Mutational analysis of a nanobody designed against an HxlR family regulator

The target was an HxlR family transcriptional regulator from Alphaproteobacteria: MLDIKPDPYAALCPSRQIIAVIGDKWSLLIIPLLLDGPMRNAELMRAIEGISQKMLTQTLKRLEDYNLVTRRDYGEVPPRVDYRLSPLGHSLAAVISSLDNWVIENFEDMTRKQSHA

The starting nanobody, numbered sequentially along its chain, was: EVQLVESGGGLVQAGGSLRLFCAASGFSIRISYMAWLRQAPGKRREWVALINRNGNAGYAKSVKDRFTISRDNAKNTVSLQMNSLKPEDTAIYFCAKVGLLFGRGDESWGQGTQVTVSS

In silico complex, binder last:
Amino acid sequence: MLDIKPDPYAALCPSRQIIAVIGDKWSLLIIPLLLDGPMRNAELMRAIEGISQKMLTQTLKRLEDYNLVTRRDYGEVPPRVDYRLSPLGHSLAAVISSLDNWVIENFEDMTRKQSHA
Amino acid sequence: EVQLVESGGGLVQAGGSLRLFCAASGFSIRISYMAWLRQAPGKRREWVALINRNGNAGYAKSVKDRFTISRDNAKNTVSLQMNSLKPEDTAIYFCAKVGLLFGRGDESWGQGTQVTVSS
Repeated sequence: MLDIKPDPYAALCPSRQIIAVIGDKWSLLIIPLLLDGPMRNAELMRAIEGISQKMLTQTLKRLEDYNLVTRRDYGEVPPRVDYRLSPLGHSLAAVISSLDNWVIENFEDMTRKQSHA
Repeated sequence: EVQLVESGGGLVQAGGSLRLFCAASGFSIRISYMAWLRQAPGKRREWVALINRNGNAGYAKSVKDRFTISRDNAKNTVSLQMNSLKPEDTAIYFCAKVGLLFGRGDESWGQGTQVTVSS
């Protein structure tokens, strides 16, 4: 828990905002994708089947606002911009990796009911 | 458009080995769990192996310790090494993109590659 304790009047509690961010499916795809290095918008669009340009832009902005992703504008003509994980983003990627491994460890048990039909 | 193209199938003697390959396009496999499924004549398609984004893998009981799933994110390929093959491994093998996030129907698989194991 962050040092800010839960308070029904503190709608901006960072833990609520972070849970909303990582509960977004596009964030769960973008964060691990950036583990291998910076990527430009077009590269992210090509890597993520089904994401719209609007959704990618909104998600990247949200991730940047929470200091999970850093946007770098190289100041070039034509414009060159890429996105990379911040140190905080790297630590969150480790949490997502742990969830991925939990899924593998429990996959058979999670599907047991469906296969028993 | 997501495409998955399997290759490497063929006829092999029982006890032999075979390596299947899957070339993916239209997305980066880096963001996805990948899987191999198989379907024997007259049977339902069944799960064979699953590999997460970190490269950790799970296997159906019938193939555990004999089959190994691997991923190569740089080449956007997945492979299945099959050792100690048995006649009951005879099936069409399909590479699959697993629609893992939030239960959406975004699973995709290829046309499959035939593996036949003779006695």

All structures and binding effects described here, however plausible, were computed rather than measured.

The first candidate changed nanobody phenylalanine 27 to leucine, asparagine 54 to threonine and leucine 101 to tryptophan. Phe27 had grazed target Arg46, Ala47 and Glu49, Asn54 had hydrogen-bonded to target Ser97 and Asn101, and Leu101 had rested on target Leu28. Predicted affinity decreased, so the starting design remained the template. Trp101 still met target Leu28, but Thr54 formed neither hydrogen bond and nanobody Ser28 lost its backbone bond to target Ala47, losses that may explain the decline.

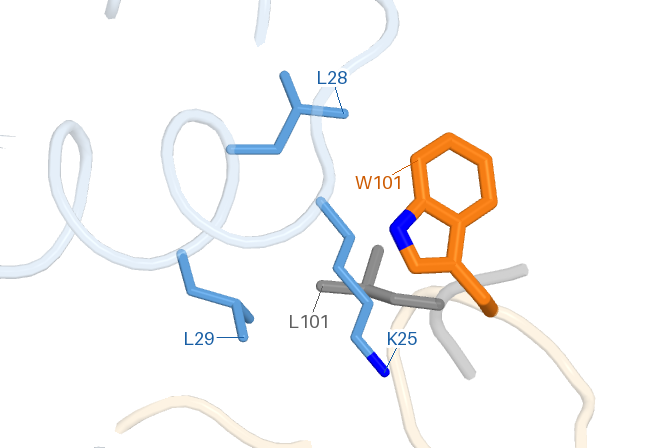
Leucine 101 to tryptophan near target Lys25, Leu28 and Leu29, with the old side chain gray, the new one orange and target residues blue. Dashes in these pictures mark polar contacts in a single prediction; the text goes by what most predictions agree on, which may be fewer bonds.

Next came phenylalanine 27 to serine, arginine 53 to asparagine and asparagine 56 to aspartate. In CDR2, Arg53 had engaged target Asp100 by a salt bridge, the Leu28 backbone by a hydrogen bond and Pro32 by packing, while Asn56 had hydrogen-bonded to target Asn101. The set was computed to be strongly unfavorable. No reliable binding geometry emerged, possibly because asparagine lacked arginine's reach and charge.

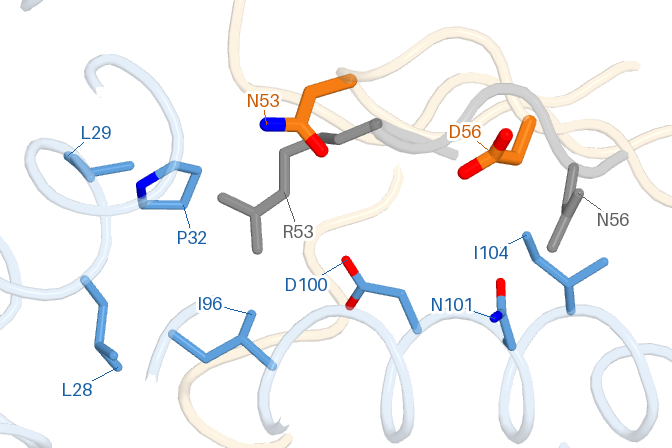
Arginine 53 to asparagine and asparagine 56 to aspartate near target Asp100 and Asn101.

Arginine 30 to leucine was paired with alanine 57 to lysine. Arg30, in CDR1, had lain against target Leu33 and formed a salt bridge with target Asp36; Ala57 had brushed target Ile104. Predicted affinity decreased sharply. The nanobody could not be placed confidently, perhaps because leucine offered the aspartate no opposite charge.

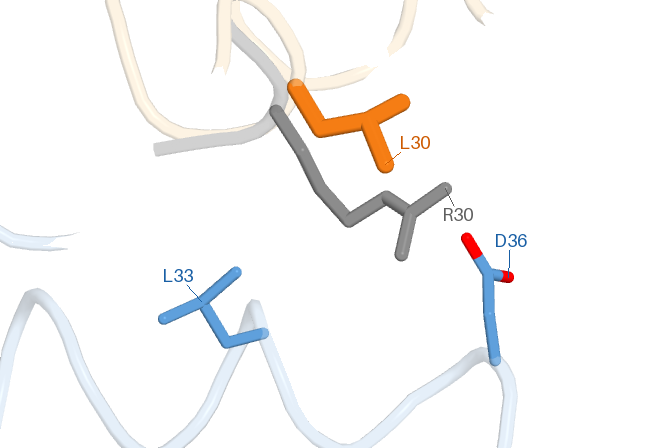
Arginine 30 to leucine near target Leu33 and Asp36.

Arginine 53 to histidine and leucine 101 to methionine replaced two residues touching target Leu28. A large decrease in predicted affinity followed. The new contacts were uncertain, but histidine, short and mostly uncharged, probably could not maintain the salt bridge to target Asp100.

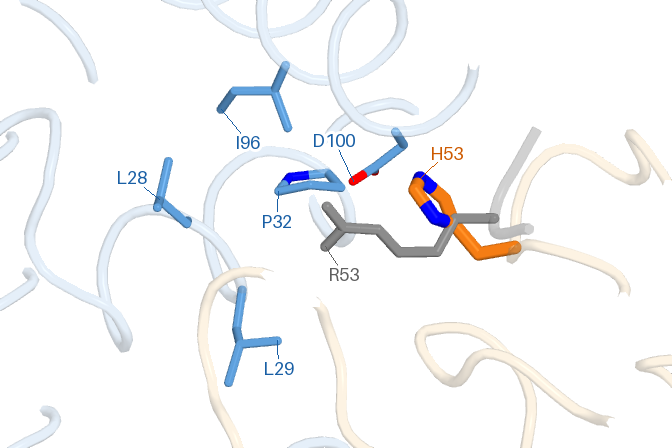
Arginine 53 to histidine near target Leu28, Pro32 and Asp100.

Another candidate combined phenylalanine 27 to tryptophan, arginine 30 to phenylalanine and leucine 50 to phenylalanine. Leu50 had packed against target Ile104 and Phe107. The combination was computed to be highly unfavorable and gave no dependable pose. Either added bulk or removal of the charge facing target Asp36 could have been responsible.

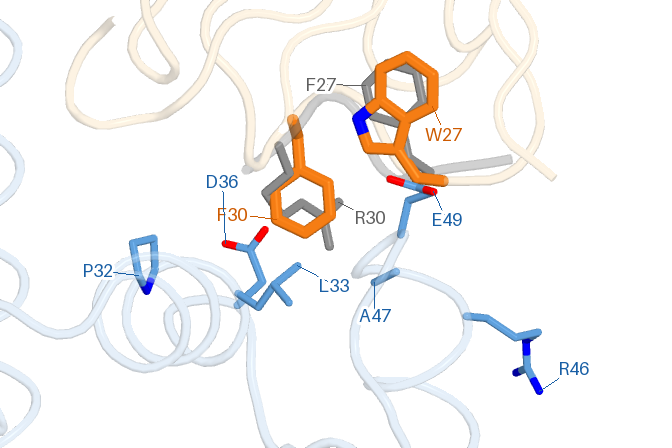
Arginine 30 to phenylalanine and phenylalanine 27 to tryptophan near target Asp36 and Glu49.

Isoleucine 31 to tryptophan, leucine 50 to phenylalanine and arginine 53 to phenylalanine were tested together. Ile31 had contacted target Leu29, Leu33 and Ile48. Predicted affinity decreased greatly, and the complex was poorly defined. The rings may have crowded the interface, and none could supply Arg53's charge.

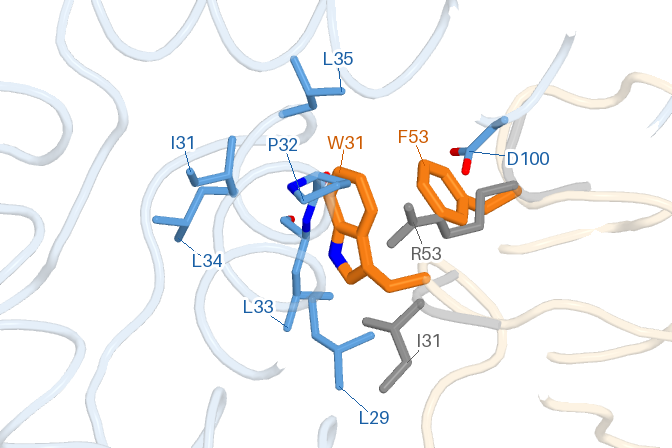
Arginine 53 to phenylalanine and isoleucine 31 to tryptophan, overlaid on the template pose, near target Leu33 and Asp100.

The next mutations were tyrosine 33 to phenylalanine, arginine 53 to glutamine and asparagine 56 to histidine. Tyr33, in CDR1, had touched target Asp100 and Val103, hydrogen-bonding to the aspartate's backbone and side chain. These were computed to be very unfavorable. No clear pose resulted, plausibly because target Asp100 lost two polar partners at once.

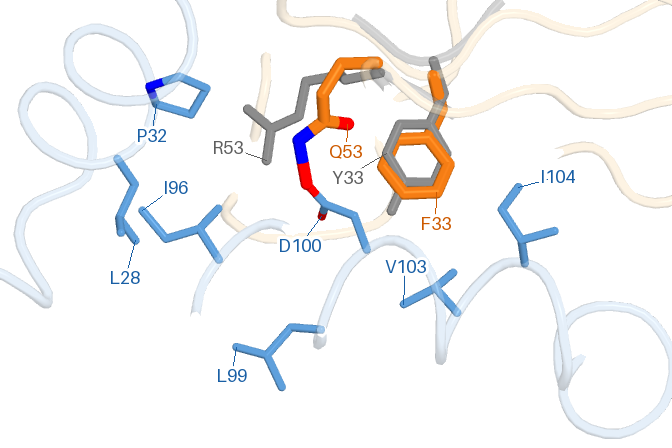
Tyrosine 33 to phenylalanine and arginine 53 to glutamine near target Asp100 and Val103.

Phenylalanine 27 to glutamate, isoleucine 31 to tryptophan and asparagine 54 to tyrosine altered neighbors of target Glu49, Leu33 and Ser97, respectively. Predicted affinity decreased. With the binding mode unresolved, repulsion from target Glu49 and crowding by the rings remained only possibilities.

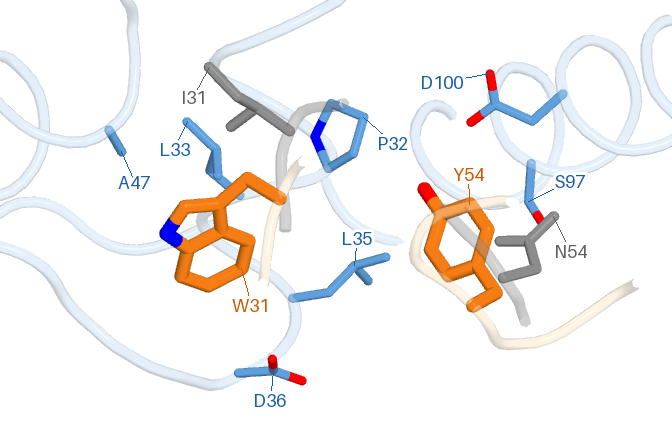
Asparagine 54 to tyrosine and isoleucine 31 to tryptophan near target Leu33 and Ser97.

Asparagine 54 to glycine and glycine 58 to alanine accompanied leucine 101 to tyrosine. Gly58 had only skimmed target Ile104. Predicted affinity was essentially unchanged, and the template was kept. Gly54 made no steady contact, Ala58 packed against target Ile104, and Tyr101 met target Lys25. The new packing may have offset the lost hydrogen bonds of Asn54.

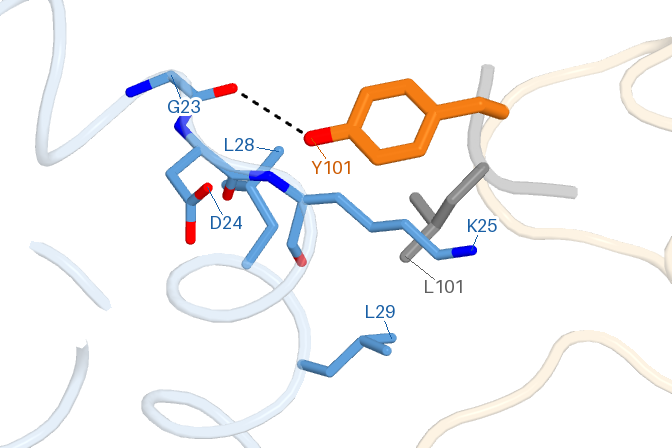
Leucine 101 to tyrosine near target Lys25 and Leu28.

Phenylalanine 27 to aspartate, asparagine 56 to tryptophan and glycine 58 to tryptophan affected residues beside target Glu49, Asn101 and Ile104. The candidate was computed to be strongly unfavorable. Its placement was unreliable; two tryptophans may have been too large to fit against the target helix.

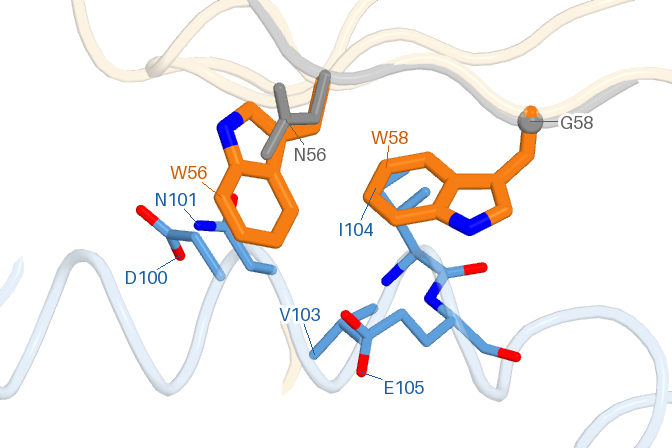
Glycine 58 and asparagine 56 to tryptophan, overlaid on the template pose, near target Asn101 and Ile104.

Isoleucine 31 to arginine and leucine 50 to valine, both at hydrophobic contacts, were joined by arginine 104 to glutamate, at a CDR3 position with no steady partner. Predicted affinity decreased steeply. No trustworthy complex was obtained, perhaps because Arg31 brought a charge to the nonpolar patch around target Leu33.

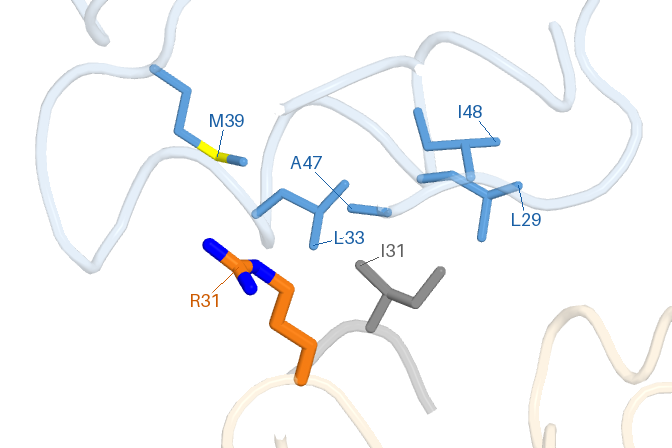
Isoleucine 31 to arginine near target Leu29, Leu33 and Ile48.

The following candidate carried glycine 26 to serine, arginine 30 to lysine and isoleucine 51 to leucine. Gly26 had lightly touched target Arg46 and Glu49, and Ile51 target Ile104. It was computed to be unfavorable. Lys30 preserved the contacts with target Leu33 and Asp36, but Leu51 had no steady partner and nanobody Arg53 left target Pro32. Small packing losses may have mattered despite the retained salt bridge.

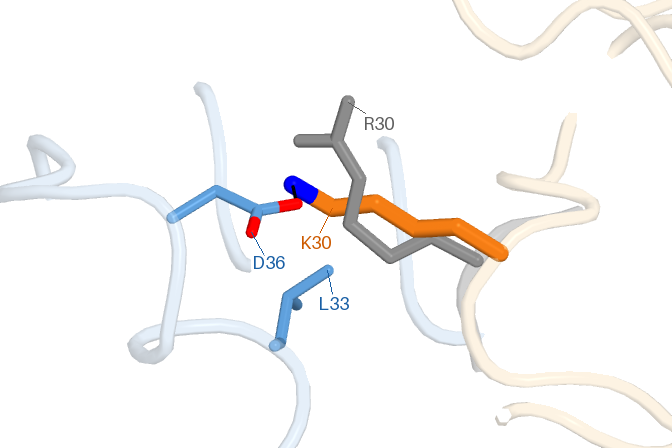
Arginine 30 to lysine near target Leu33 and Asp36.

Tyrosine 33 to phenylalanine, asparagine 56 to arginine and leucine 101 to tyrosine replaced partners of target Asp100, Asn101 and Leu28, respectively. Predicted affinity increased, and this candidate became the template. Phe33 packed against target Asp100 and Val103 without hydrogen bonds, Arg56 lay on target Ile104, and Tyr101 covered target Leu28. The hydroxyl of Tyr33 thus seemed dispensable here, with Arg53 intact, although no single mutation could be credited.

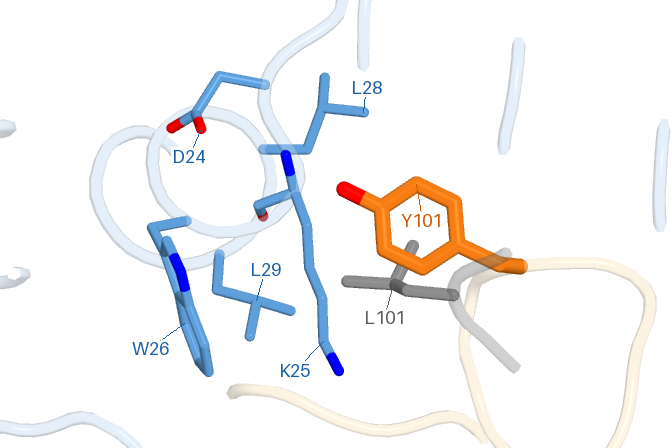
Leucine 101 to tyrosine near target Lys25, Trp26 and Leu28.

This template received serine 28 to isoleucine, phenylalanine 33 to lysine and leucine 50 to tyrosine. Ser28 had bonded backbone to backbone with target Ala47, while the other two had covered target Asp100, Val103, Ile104 and Phe107. Predicted affinity decreased markedly. The pose was indeterminate; a charged side chain and a bulky ring may have suited that largely hydrophobic helix face poorly.

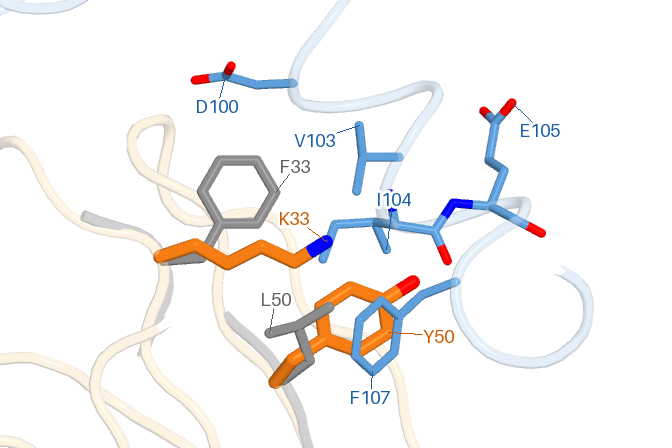
Phenylalanine 33 to lysine and leucine 50 to tyrosine, overlaid on the template pose, near target Val103 and Phe107.

Leucine 50 to proline, phenylalanine 102 to leucine and arginine 104 to glycine were then introduced. Phe102, in CDR3, had contacted target Val103 and Met110. The set was computed to be favorable and was carried forward. Pro50 still met target Ile104 and Phe107, and Leu102 touched target Val103 and Phe107. Nanobody Tyr101 moved from target Leu28 to Val103, and Arg53 gained packing against target Asp100. The smaller residues may together have let the loops settle closer to the helix.

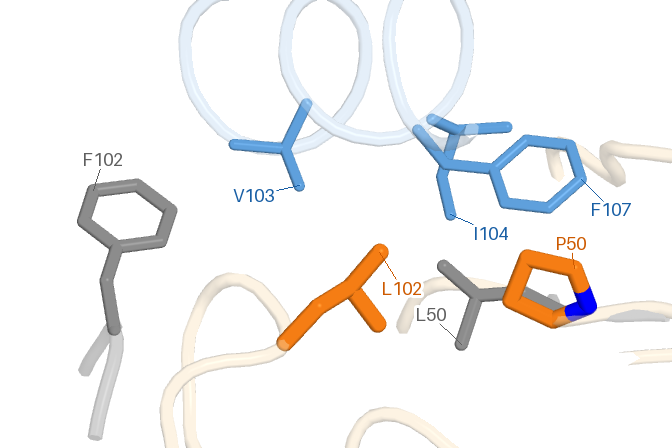
Phenylalanine 102 to leucine and leucine 50 to proline near target Val103, Ile104 and Phe107, with the earlier nanobody overlaid on the new pose.

Arginine 30 to histidine, phenylalanine 33 to arginine and tyrosine 101 to valine followed. In the new template, Tyr101 had touched target Leu99, Asp100 and Val103 and hydrogen-bonded to the aspartate, while Phe33 had also reached target Ile104. There was a large decrease in predicted affinity. Contacts could not be assigned, but removing two aromatic rings and the charge facing target Asp36 was a likely cause.

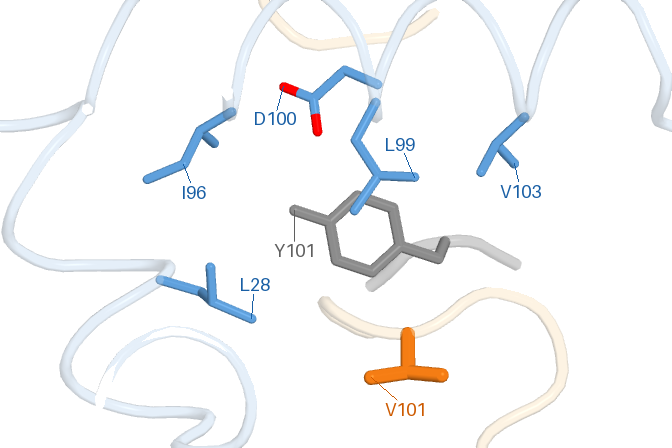
Tyrosine 101 to valine, overlaid on the template pose, near target Leu99, Asp100 and Val103.

Proline 50 to leucine, a reversion, was paired with arginine 56 to aspartate. By then Arg56 had lain along target Asn101 and Ile104 and formed a salt bridge with target Glu105. The pair was computed to be highly unfavorable. Leu50 kept the proline's partners and Asp56 hydrogen-bonded to target Asn101, but the salt bridge disappeared, and nanobody Phe33, Trp47 and Arg53 each lost packing. Repulsion from target Glu105 probably contributed, though the reversion may have too.

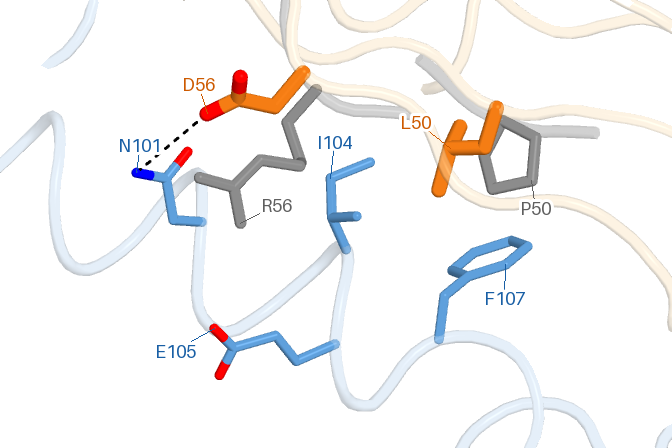
Arginine 56 to aspartate and proline 50 to leucine near target Asn101, Glu105 and Phe107.

Another candidate carried serine 28 to aspartate, arginine 53 to lysine and leucine 100 to valine. Leu100, in CDR3, had rested on target Leu28 and Leu29. Predicted affinity decreased substantially. Asp28 touched target Ala47 without the backbone bond, Lys53 retained only the salt bridge to target Asp100, and Val100 made no steady contact. Charge alone apparently did not reproduce arginine's interactions, and valine may have been too short.

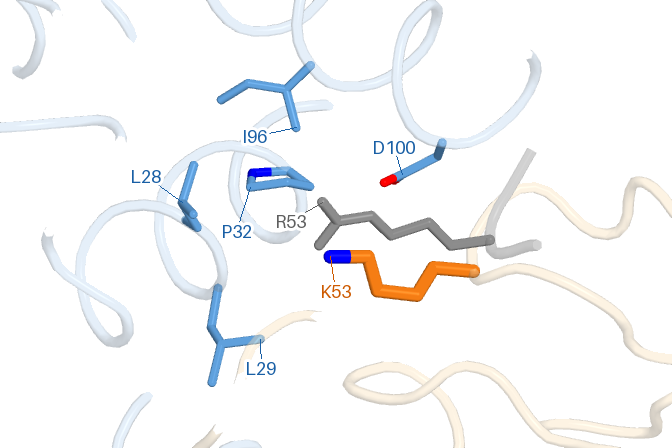
Arginine 53 to lysine near target Leu28, Pro32 and Asp100.

Isoleucine 31 to proline was combined with tyrosine 59 to valine. Ile31 had still contacted target Leu29, Leu33 and Ile48, whereas Tyr59 had grazed target Phe107 and Glu108. Predicted affinity increased, and both mutations were retained. Pro31 packed only against target Leu33, Val59 remained peripheral, and nanobody Asn54 lost one hydrogen bond to target Ser97. The contacts did not explain the gain, although proline may have stiffened CDR1 in a suitable shape.

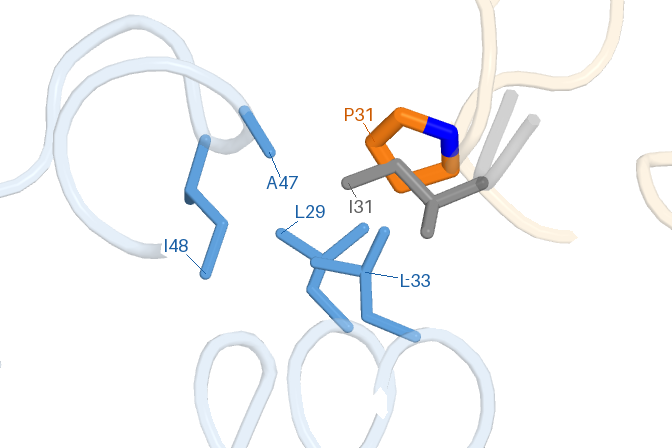
Isoleucine 31 to proline near target Leu29, Leu33 and Ile48.

This candidate was the best overall, with predicted affinity far above that of the starting nanobody and a confidently modelled interface. It carried Pro31, Phe33, Pro50, Arg56, Val59, Tyr101, Leu102 and Gly104: EVQLVESGGGLVQAGGSLRLFCAASGFSIRPSFMAWLRQAPGKRREWVAPINRNGRAGVAKSVKDRFTISRDNAKNTVSLQMNSLKPEDTAIYFCAKVGLYLGGGDESWGQGTQVTVSS

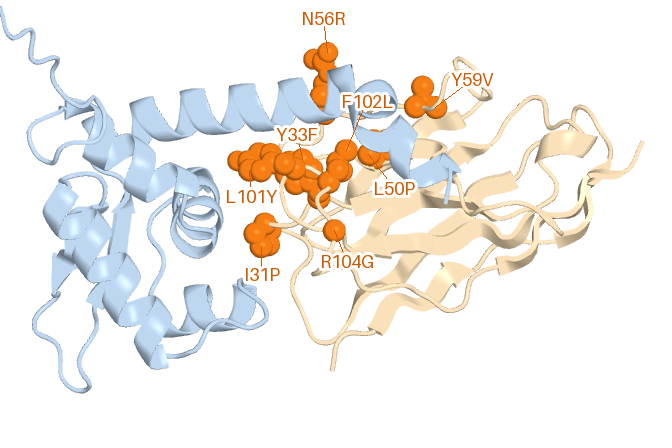
The final complex, with the target pale blue, the nanobody pale orange and side chains that differ from the start as orange spheres.

The predictions favored a binder that covered target Val103, Ile104 and Phe107 with aromatic rings at nanobody positions 33 and 101 and compact nonpolar residues at 50 and 102. Nanobody Leu100 and Pro31 covered a second hydrophobic patch, formed by target Leu28, Leu29 and Leu33. Around this packing, the predictions favored arginines at 30, 53 and 56, opposite target Asp36, Asp100 and Glu105, with nanobody Asn52 and Asn54 hydrogen-bonding to target Asn101 and the nearby backbone.

The clearest thing to avoid was replacing Arg53, since every candidate that did so, even with lysine, was computed to be strongly unfavorable. The predictions also disfavored candidates that replaced Arg30 or carried aspartate at 56, positive charge at 31 or 33, or aromatic bulk at 31 or 50. Because mutations were always made in groups, each of these positional preferences remained an inference.